Side-chain changes in an antibody Fv against a DUF2140 protein

The starting design was an antibody Fv that sat across the strands of a DUF2140 domain-containing protein from Bacillaceae. All structures and binding outcomes described here were computed, and none was measured.

Target: MLDKFKQKFNEISKNGVTVPIKPVMLEQLIKRQSGQKDIKVEITTGHLNIRGTTDKNISYMISLKPIHMEKRMIIFEIESLNPTDMNKDEIKILNSPPFSDSTNQTVKMDFNSWDIVKKIPVGKIKSYEMNDGTIKLTLSL

Starting design: VH: QVQLQESGPGLVKPSQTLSLTCSFSGFSLSTQDVGVGWIRQPSGKGLEWLAHIEWDDSKHYNPSLKSRLTISKDTSKNQVSLKITSVTAADTAVYFCARLPSAFTYFRSWGQGTLVTVSS VL: DIQMTQSTSSLSASVGDRVTITCRASQSVSGVLNWYQQKPGKAVKLLIYWASIQYSGVPSRFSGSGSGTDYTLTISSLQQEDFATYFCQQSSSLPWTFGQGTKLEIK

The two are predicted to dock like this:
Amino acid sequence: MLDKFKQKFNEISKNGVTVPIKPVMLEQLIKRQSGQKDIKVEITTGHLNIRGTTDKNISYMISLKPIHMEKRMIIFEIESLNPTDMNKDEIKILNSPPFSDSTNQTVKMDFNSWDIVKKIPVGKIKSYEMNDGTIKLTLSL
Amino acid sequence: QVQLQESGPGLVKPSQTLSLTCSFSGFSLSTQDVGVGWIRQPSGKGLEWLAHIEWDDSKHYNPSLKSRLTISKDTSKNQVSLKITSVTAADTAVYFCARLPSAFTYFRSWGQGTLVTVSS
Amino acid sequence: DIQMTQSTSSLSASVGDRVTITCRASQSVSGVLNWYQQKPGKAVKLLIYWASIQYSGVPSRFSGSGSGTDYTLTISSLQQEDFATYFCQQSSSLPWTFGQGTKLEIK
């Protein structure tokens, strides 16, 4: 345990640590934390797209664009909501992990919501890359 | 890198069956949330969706041609096939295959298209 | 079936112009509306999906907007390579349908 901690700290100090977050990891966490069952996630270059259904059986899609990093969070702009007349308060997933601090225009995603990130003892997001199918986080001091 | 390429007979006689193959690379239909569709374009005209098949073998056909269409996949060969029976001159078109995310219904990557002419 | 209508079949414009192409659906498509570019002898390219989301690698001069039944594609400053045919497509409900296209020509 202590030897693994010292090794991990040295890796973060020298090169940083890269952690991939994939759509299925986000779907599983959202379903577990929010209780919503029919969540689908797509990660593209530059967008995080989420499709679901409200308690009133209204299908929705929300598109999130990353705009800022803060500690181990990424702040997303809520770029598109379909249907456009949807009451955003009916999109309940934005009020549970990994999401927090939802406004009409932004939401934060806390990457400590995944154990693979939370177990990294030190560091903040230095950079991220959104490729087709993956958010790659690099954490460093 | 995702690539798709259509192959077909070029020329087909009326009343015969048109067979098309889409060969692709850079993704697999054995993974979730992926589909392949067929779209055609008669000369100087618009685009018409024909069918698509998803990773879970769900199949969807344009109702206007449904009785004449059969879509299938061979996941081990990274291929999707479309058959159109009883062709007429109205089936002369450029035929495209395209990849779609199954839950996010847009055609992300397209093949270059293959011309099929129905002529006696 | 949802019919997609592009009221202009051909549009003439000059390099540097702001161009707007419209698309109307016969019933609401709830923003599930995509835009494609087609040039002769080339593969069809996705430009905009879900009404307003720019696809990866698409120049920033392309943008989409709209809701319900009325959608637009805007090219903010037309370039030589933008002369092509543009199609809208709804994927809100099956059968998925395309507009008939708007051909953008050099003036």
């Amino acid at each position: 345990m202590l030897d693994k901690f010292k090794q991990k700290f040295n890796e973060i100090s020298k090169n940083g640590v890269t952690v991939p977050i994939k759509p299925v990891m986000l779907e599983q966490l959202i379903k577990r934390q929010s209780g919503q069952k029919d969540i689908k996630v797509e990660i593209t270059t530059g967008h995080l797209n989420i499709r679901g259904t409200t308690d009133k059986n209204i299908s929705y899609m929300i598109s999130l664009k990353p705009i800022h990093m803060e500690k181990r969070m990424i702040i997303f702009e809520i770029e598109s909501l379909n249907p456009t007349d949807m009451n955003k308060d009916e999109i309940k997933i934005l009020n549970s992990p990994p999401f927090s601090d939802s406004t009409n225009q932004t939401v934060k995603m806390d990457f400590n919501s995944w154990d693979i990130v939370k177990k990294i003892p030190v560091g903040k997001i230095k950079s991220y890359e959104m490729n087709d199918g993956t958010i790659k986080l690099t954490l460093s001091l | 890198q995702v690539q798709l390429q259509e192959s077909g007979p070029g020329l087909v006689k009326p009343s015969q069956t048109l067979s098309l193959t889409c060969s692709f690379s850079g993704f697999s239909l054995s993974t979730q949330d992926v589909g392949v569709g067929w779209i055609r374009q008669p000369s100087g005209k618009g685009l018409e969706w024909l069918a698509h098949i998803e990773w879970d073998d769900s199949k969807h056909y344009n109702p206007s041609l449904k009785s004449r269409l059969t879509i299938s996949k061979d996941t081990s060969k990274n291929q999707v096939s479309l058959k159109i029976t009883s062709v007429t001159a109205a089936d002369t078109a450029v035929y495209f295959c395209a990849r779609l995310p199954s839950a996010f219904t847009y055609f992300r990557s397209w093949g270059q298209g293959t011309l099929v002419t129905v002529s006696s | 079936d949802i019919q997609m209508t592009q009221s202009t079949s051909s549009l003439s414009a000059s390099v540097g112009d702001r161009v707007t192409i419209t698309c109307r659906a016969s019933q609401s498509v709830s923003g599930v509306l995509n835009w494609y570019q087609q040039k002769p002898g080339k593969a069809v390219k996705l430009l905009i999906y879900w009404a307003s989301i720019q696809y990866s690698g698409v120049p920033s001069r392309f943008s989409g907007s709209g809701s319900g039944t009325d959608y637009t594609l805007t090219i903010s400053s037309l370039q030589q390579e933008d002369f092509a045919t543009y199609f809208c497509q709804q994927s809100s409900s099956l059968p998925w349908t395309f507009g008939q296209g708007t051909k953008l020509e050099i003036k």

Numbering is sequential along each chain. Binder residues are marked VH or VL, and unmarked residues belong to the target. In CDR-H3, VH Phe104 lay across the strands and VH Tyr106 hydrogen-bonded to Glu42, while CDR-L2 rested on His47, Met61 and Ser63.

1. The first candidate combined VH Asp33Arg in CDR-H1 with VL Tyr49Ser in the framework. The aspartate had formed a salt bridge with Lys40, close to Glu27, and the tyrosine had hydrogen-bonded to Asn49. Predicted binding was far worse than that of the starting design. No reliable pose emerged, so the loss could not be traced to either mutation.

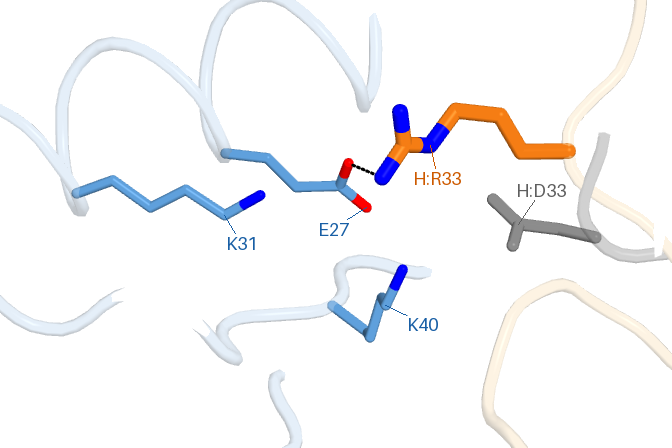
VH Asp33Arg with Glu27, Lys31 and Lys40, showing the old side chain in gray, the new one in orange and target residues in blue. Here and below, any dashes link polar atoms that lie close in one sampled model; the text counts only contacts that most of the models share.

2. VH Phe104Asn and VH Arg108His both altered CDR-H3. The phenylalanine had covered Lys40, Val41, Glu42, Asn49, Arg51 and Met61, and the arginine had paired with Glu42 and Asp132. With these mutations, the binder was expected to bind far less avidly. Its placement was uncertain, though giving up both an aromatic ring and a dependable positive charge plausibly accounted for the drop.

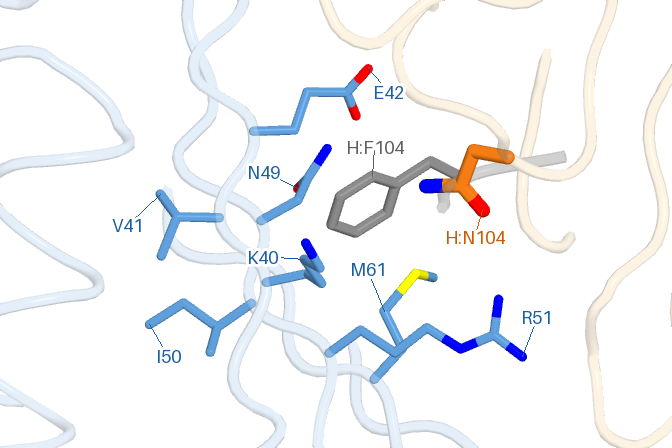
VH Phe104Asn, overlaid on the earlier pose, with Lys40, Glu42, Asn49, Arg51 and Met61.

3. VH Thr105Arg replaced a CDR-H3 threonine that only grazed Arg51. Computed affinity improved greatly over the starting design, and the mutation was carried forward. The new arginine sat near Arg51, where like charges would ordinarily repel, so the contacts did not explain the gain.

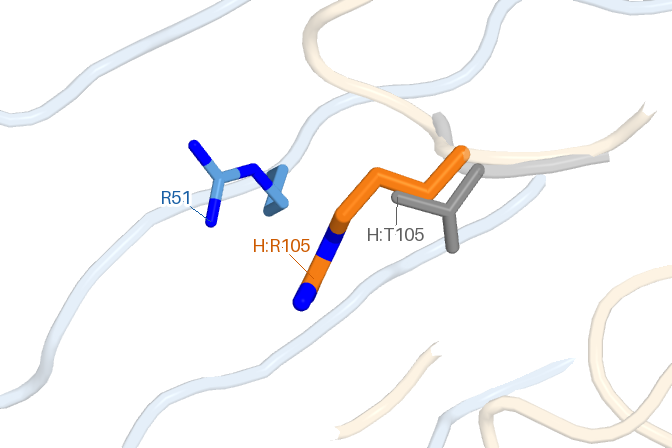
VH Thr105Arg with Arg51.

4. VH Arg105Phe exchanged that arginine near Arg51 for an aromatic ring. Placed in the best design so far, it shifted predicted binding unfavorably, and arginine stayed. The phenylalanine found no lasting contact, and removing the apparent repulsion brought no net benefit.

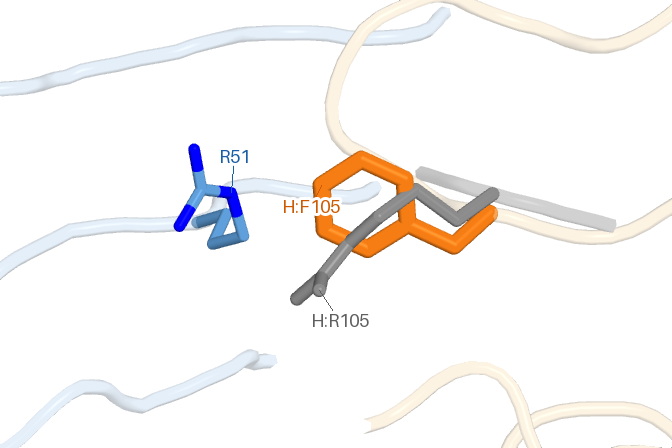
VH Arg105Phe with Arg51.

5. VH Pro101Ala and VH Arg108Lys came together in CDR-H3. The proline had brushed Glu42, and the arginine had formed salt bridges with Glu42 and Asp132. Modelled binding was better than that of the best design so far, and both were kept. The alanine still only brushed Glu42, and the lysine paired with Asp132 alone. VH Gln32 gained a hydrogen bond to Glu27, while VL Trp50 lost a backbone hydrogen bond to Asn82. The binder may have settled differently, but neither mutation could be credited alone.

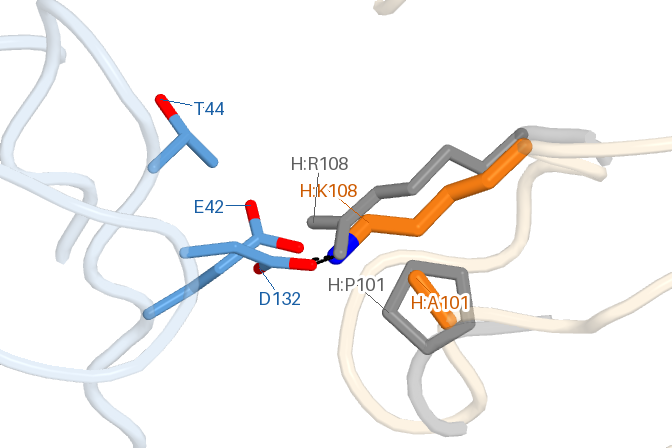
VH Arg108Lys and VH Pro101Ala with Glu42, Thr44 and Asp132.

6. VL Gly31Asn added a side chain in CDR-L1, where glycine had scarcely reached Asn82. With it, the binder was predicted to bind more avidly, and the mutation was retained. The asparagine lay against Asn82 and hydrogen-bonded to it, and VH Lys108 gained a salt bridge with Glu42. An amide can both donate and accept hydrogen bonds, which probably suited this partner.

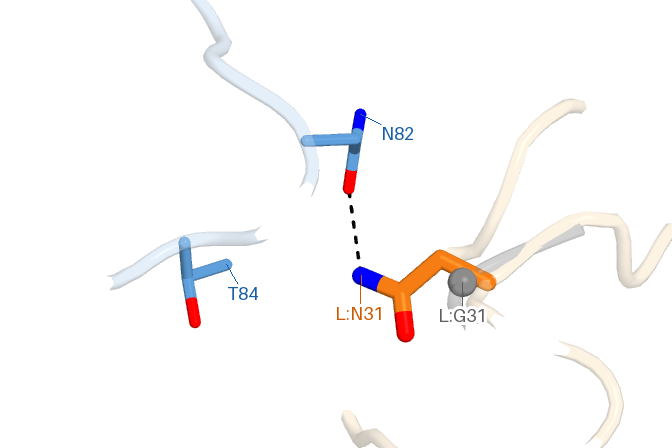
VL Gly31Asn with Asn82 and Thr84.

7. VH Gln32Ser in CDR-H1 was paired with VL Ile53Thr in CDR-L2. The glutamine had hydrogen-bonded to Glu27, and the isoleucine had rested on His47, Met61 and Ser63. Predicted affinity fell sharply versus the best design so far. The serine made no stable contact, the threonine kept only Met61, and VH Lys108 parted from Glu42. Shorter side chains likely lost more than new hydrogen bonds from VL Tyr49 and VL Trp50 supplied.

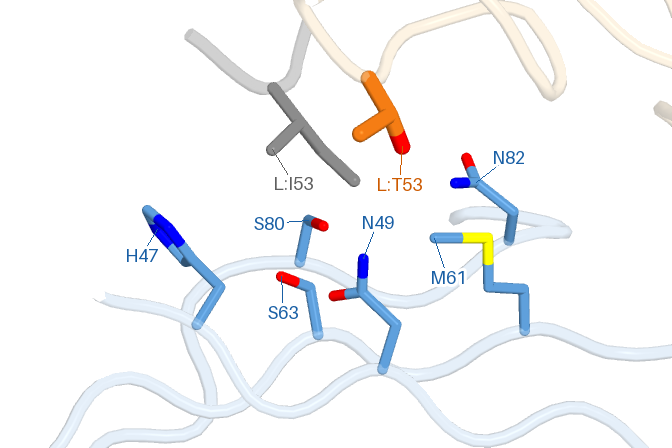
VL Ile53Thr with His47, Met61, Ser63 and their neighbors.

8. VL Tyr49Glu replaced the tyrosine that hydrogen-bonded to Asn49. In the best design so far, it shifted computed binding strongly for the worse. The glutamate lay near Glu42, and the two acids probably repelled each other. VH Lys108 also lost Glu42, and VL Ile53 lost His47.

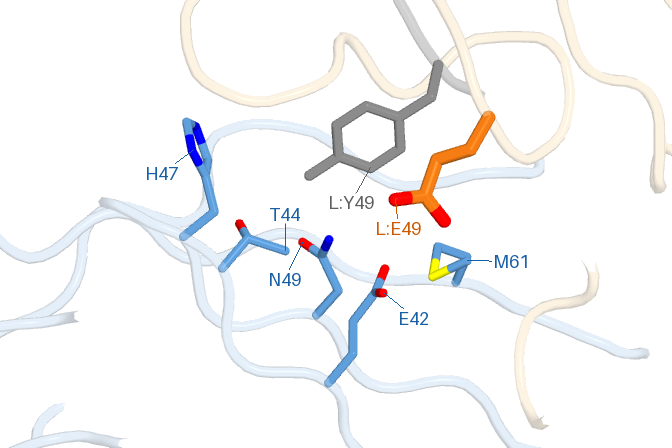
VL Tyr49Glu with Glu42, Thr44, His47, Asn49 and Met61.

9. VL Tyr49Phe removed only the hydroxyl from the same partner of Asn49. Predicted binding was far worse than that of the best design so far. The ring now leaned on Met61, and CDR-L2 gained hydrogen bonds to Asn82 and Thr44, but VL Ile53 left His47 and Ser63, and VH Gln32 left Glu27. The hydroxyl's bond to Asn49 may have helped keep the interface aligned.

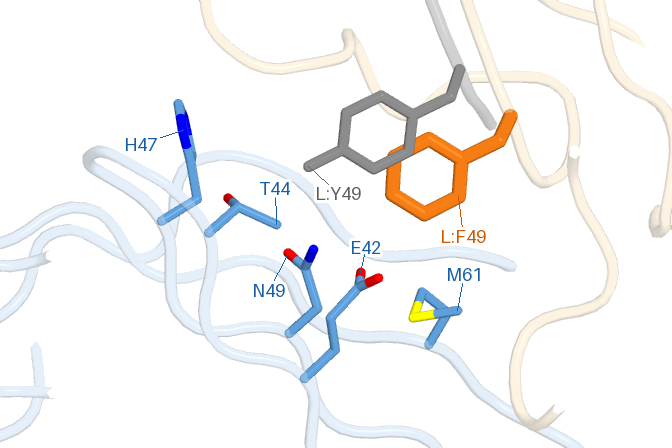
VL Tyr49Phe with Glu42, Thr44, His47, Asn49 and Met61.

10. VH Asp33Ala and VH Ala103Val changed two neighbors of Lys40. The aspartate had formed a salt bridge with it, while the CDR-H3 alanine had pressed against it and made a backbone hydrogen bond to Arg51. This candidate was expected to bind much less avidly. The valine preserved the contacts at its position, but VH Ala33 held none steadily, and the links from VH Gln32 to Glu27 and VH Lys108 to Glu42 disappeared. Lost charge pairing was a plausible cause, although the valine's bulk could have contributed.

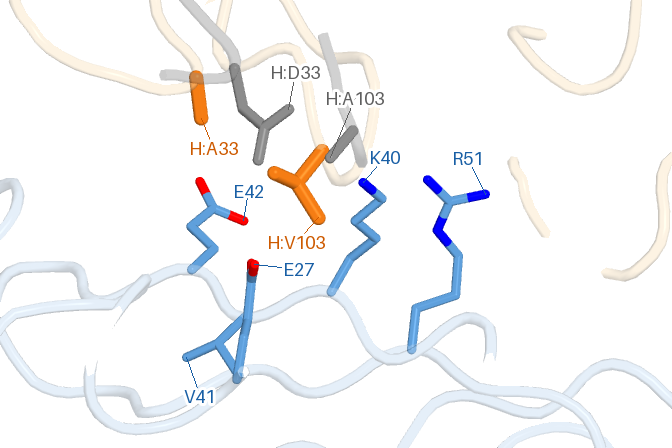
VH Ala103Val and VH Asp33Ala with Glu27, Lys40, Val41, Glu42 and Arg51.

11. VH Ala103Lys put a long, positive side chain where alanine had met Lys40 and Arg51. Computed affinity was greatly diminished versus the best design so far. The lysine kept those contacts and added a salt bridge with Glu27 and a hydrogen bond to the Val41 backbone. However, VH Gln32 lost Glu27 and VH Asp33 lost its salt bridge with Lys40, suggesting that the new contacts displaced more useful ones.

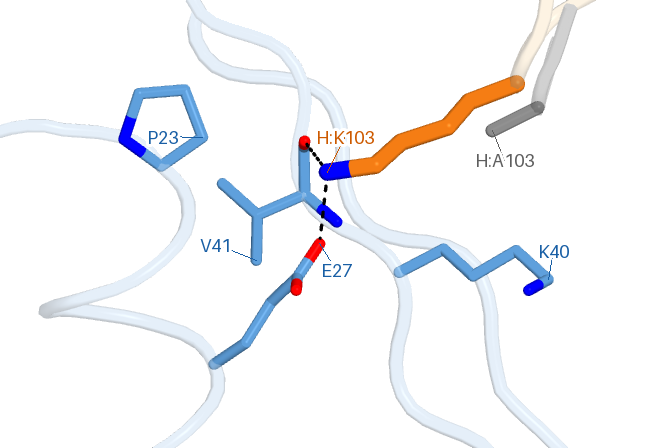
VH Ala103Lys with Pro23, Glu27, Lys40 and Val41.

12. VH Arg99His replaced a CDR-H3 arginine that formed a salt bridge with Asp132. Placed in the best design so far, it moved predicted binding unfavorably. Histidine, shorter and mostly neutral, probably could not sustain that pairing. It made no persistent contact, and VH Lys108 lost Glu42.

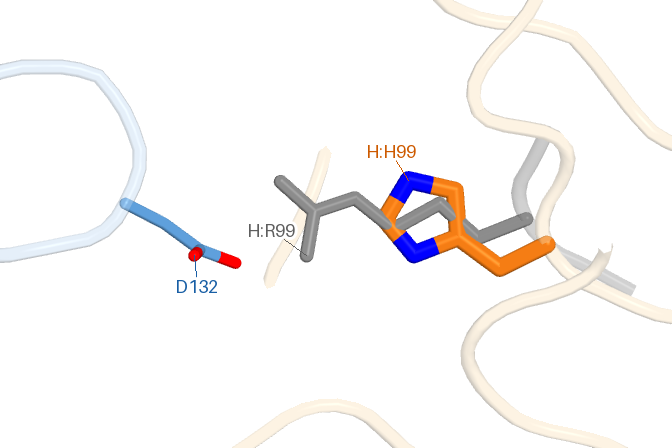
VH Arg99His with Asp132.

13. VL Trp50Val changed the CDR-L2 residue that spanned Arg51, Met61 and Asn82. Modelled binding was far worse than that of the best design so far. Valine reached only Met61, while VH Phe104 lost Lys40 and Val41, and VH Lys108 lost Glu42. The broad indole ring seemed both to cover the target and to support CDR-H3.

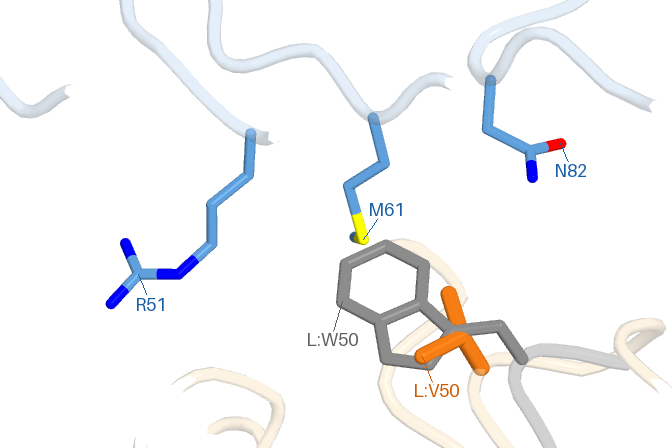
VL Trp50Val with Arg51, Met61 and Asn82.

14. VH Ala103Gln introduced a longer, neutral side chain at the alanine touching Lys40 and Arg51. With it, the binder was predicted to bind less avidly. The glutamine still lay against Lys40, but a side-chain hydrogen bond to Arg51 replaced the backbone one. A small residue probably let the loop seat better.

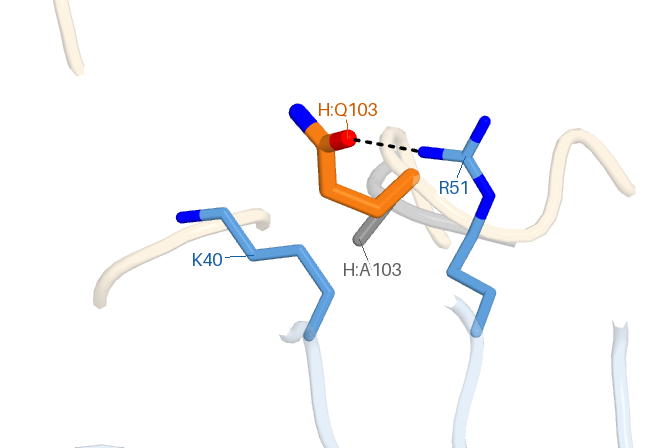
VH Ala103Gln with Lys40 and Arg51.

15. VL Ser56Met enlarged a CDR-L2 residue that rested on Thr45. Predicted affinity was diminished versus the best design so far. Methionine still touched Thr45, so the local contact offered no explanation, although VH Lys108 lost its salt bridge with Glu42.

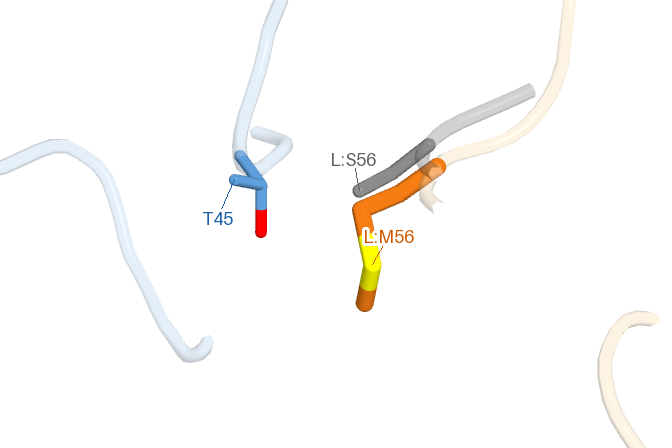
VL Ser56Met with Thr45.

16. VL Trp50Met substituted a flexible side chain for the ring over Arg51, Met61 and Asn82. In the best design so far, it caused a large unfavorable shift in computed binding. Methionine retained only Met61. VL Tyr49 gained contact with Glu42, but VH Lys108 lost it, VL Asn31 lost its hydrogen bond to Asn82, and VL Ile53 left His47. As with valine, hydrophobicity apparently could not replace the ring's breadth.

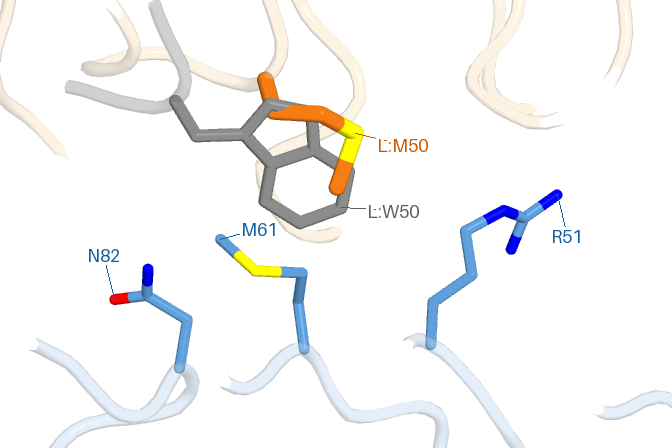
VL Trp50Met with Arg51, Met61 and Asn82.

17. VL Ile53Thr and VL Gln54Leu altered adjacent CDR-L2 residues. The isoleucine had covered His47, Met61 and Ser63, and the glutamine had skimmed His47. With both, the binder was expected to bind far less avidly. Threonine kept only Met61, leucine made no lasting contact, and VH Lys108 lost Glu42, although VH Gln32, VL Tyr49 and VL Trp50 gained contacts. Both candidates containing VL Ile53Thr fared poorly, which pointed to lost packing, but that mutation was never tested alone.

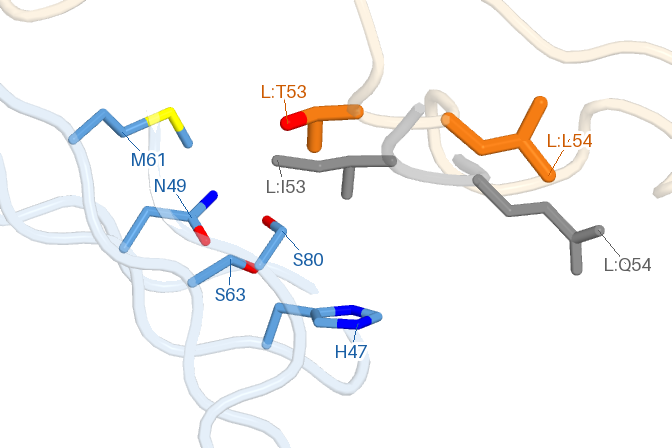
VL Ile53Thr and VL Gln54Leu with His47, Asn49, Met61, Ser63 and Ser80.

The best design overall was candidate 6, which carried VH Pro101Ala, VH Thr105Arg, VH Arg108Lys and VL Gly31Asn. It was predicted to bind far better than the starting design, and its interface was modelled with confidence.

Final design: VH: QVQLQESGPGLVKPSQTLSLTCSFSGFSLSTQDVGVGWIRQPSGKGLEWLAHIEWDDSKHYNPSLKSRLTISKDTSKNQVSLKITSVTAADTAVYFCARLASAFRYFKSWGQGTLVTVSS VL: DIQMTQSTSSLSASVGDRVTITCRASQSVSNVLNWYQQKPGKAVKLLIYWASIQYSGVPSRFSGSGSGTDYTLTISSLQQEDFATYFCQQSSSLPWTFGQGTKLEIK

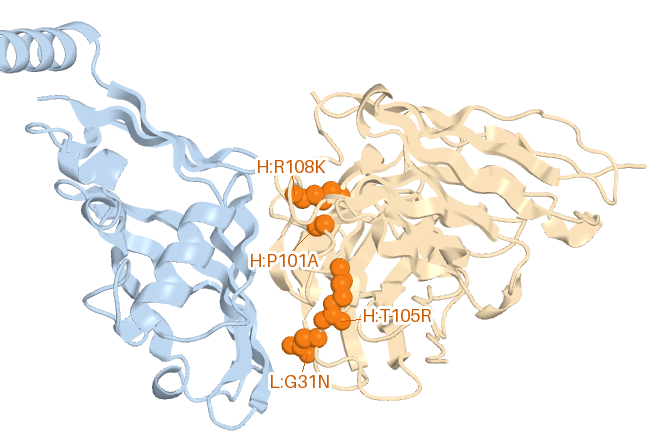
The final complex, with the target in pale blue, the binder in pale orange and side chains that differ from the start as orange spheres.

On VH, the predictions favored an aromatic center flanked by matched charges: VH Phe104 across the strands, VH Asp33 against Lys40, VH Arg99 against Asp132, and VH Lys108 against Glu42 and Asp132. Of these positions, only VH 99 was varied alone. They also favored a small alanine at VH 103 and, for reasons the contacts left open, arginine at VH 105.

On VL, they favored an amide at VL 31 facing Asn82, a tyrosine with its hydroxyl at VL 49, a broad tryptophan at VL 50, serine over methionine at VL 56, and probably a hydrophobic isoleucine at VL 53. They argued against placing an acid beside Glu42, shrinking the aromatic side chains, or lengthening VH 103, even when the longer side chain made new contacts.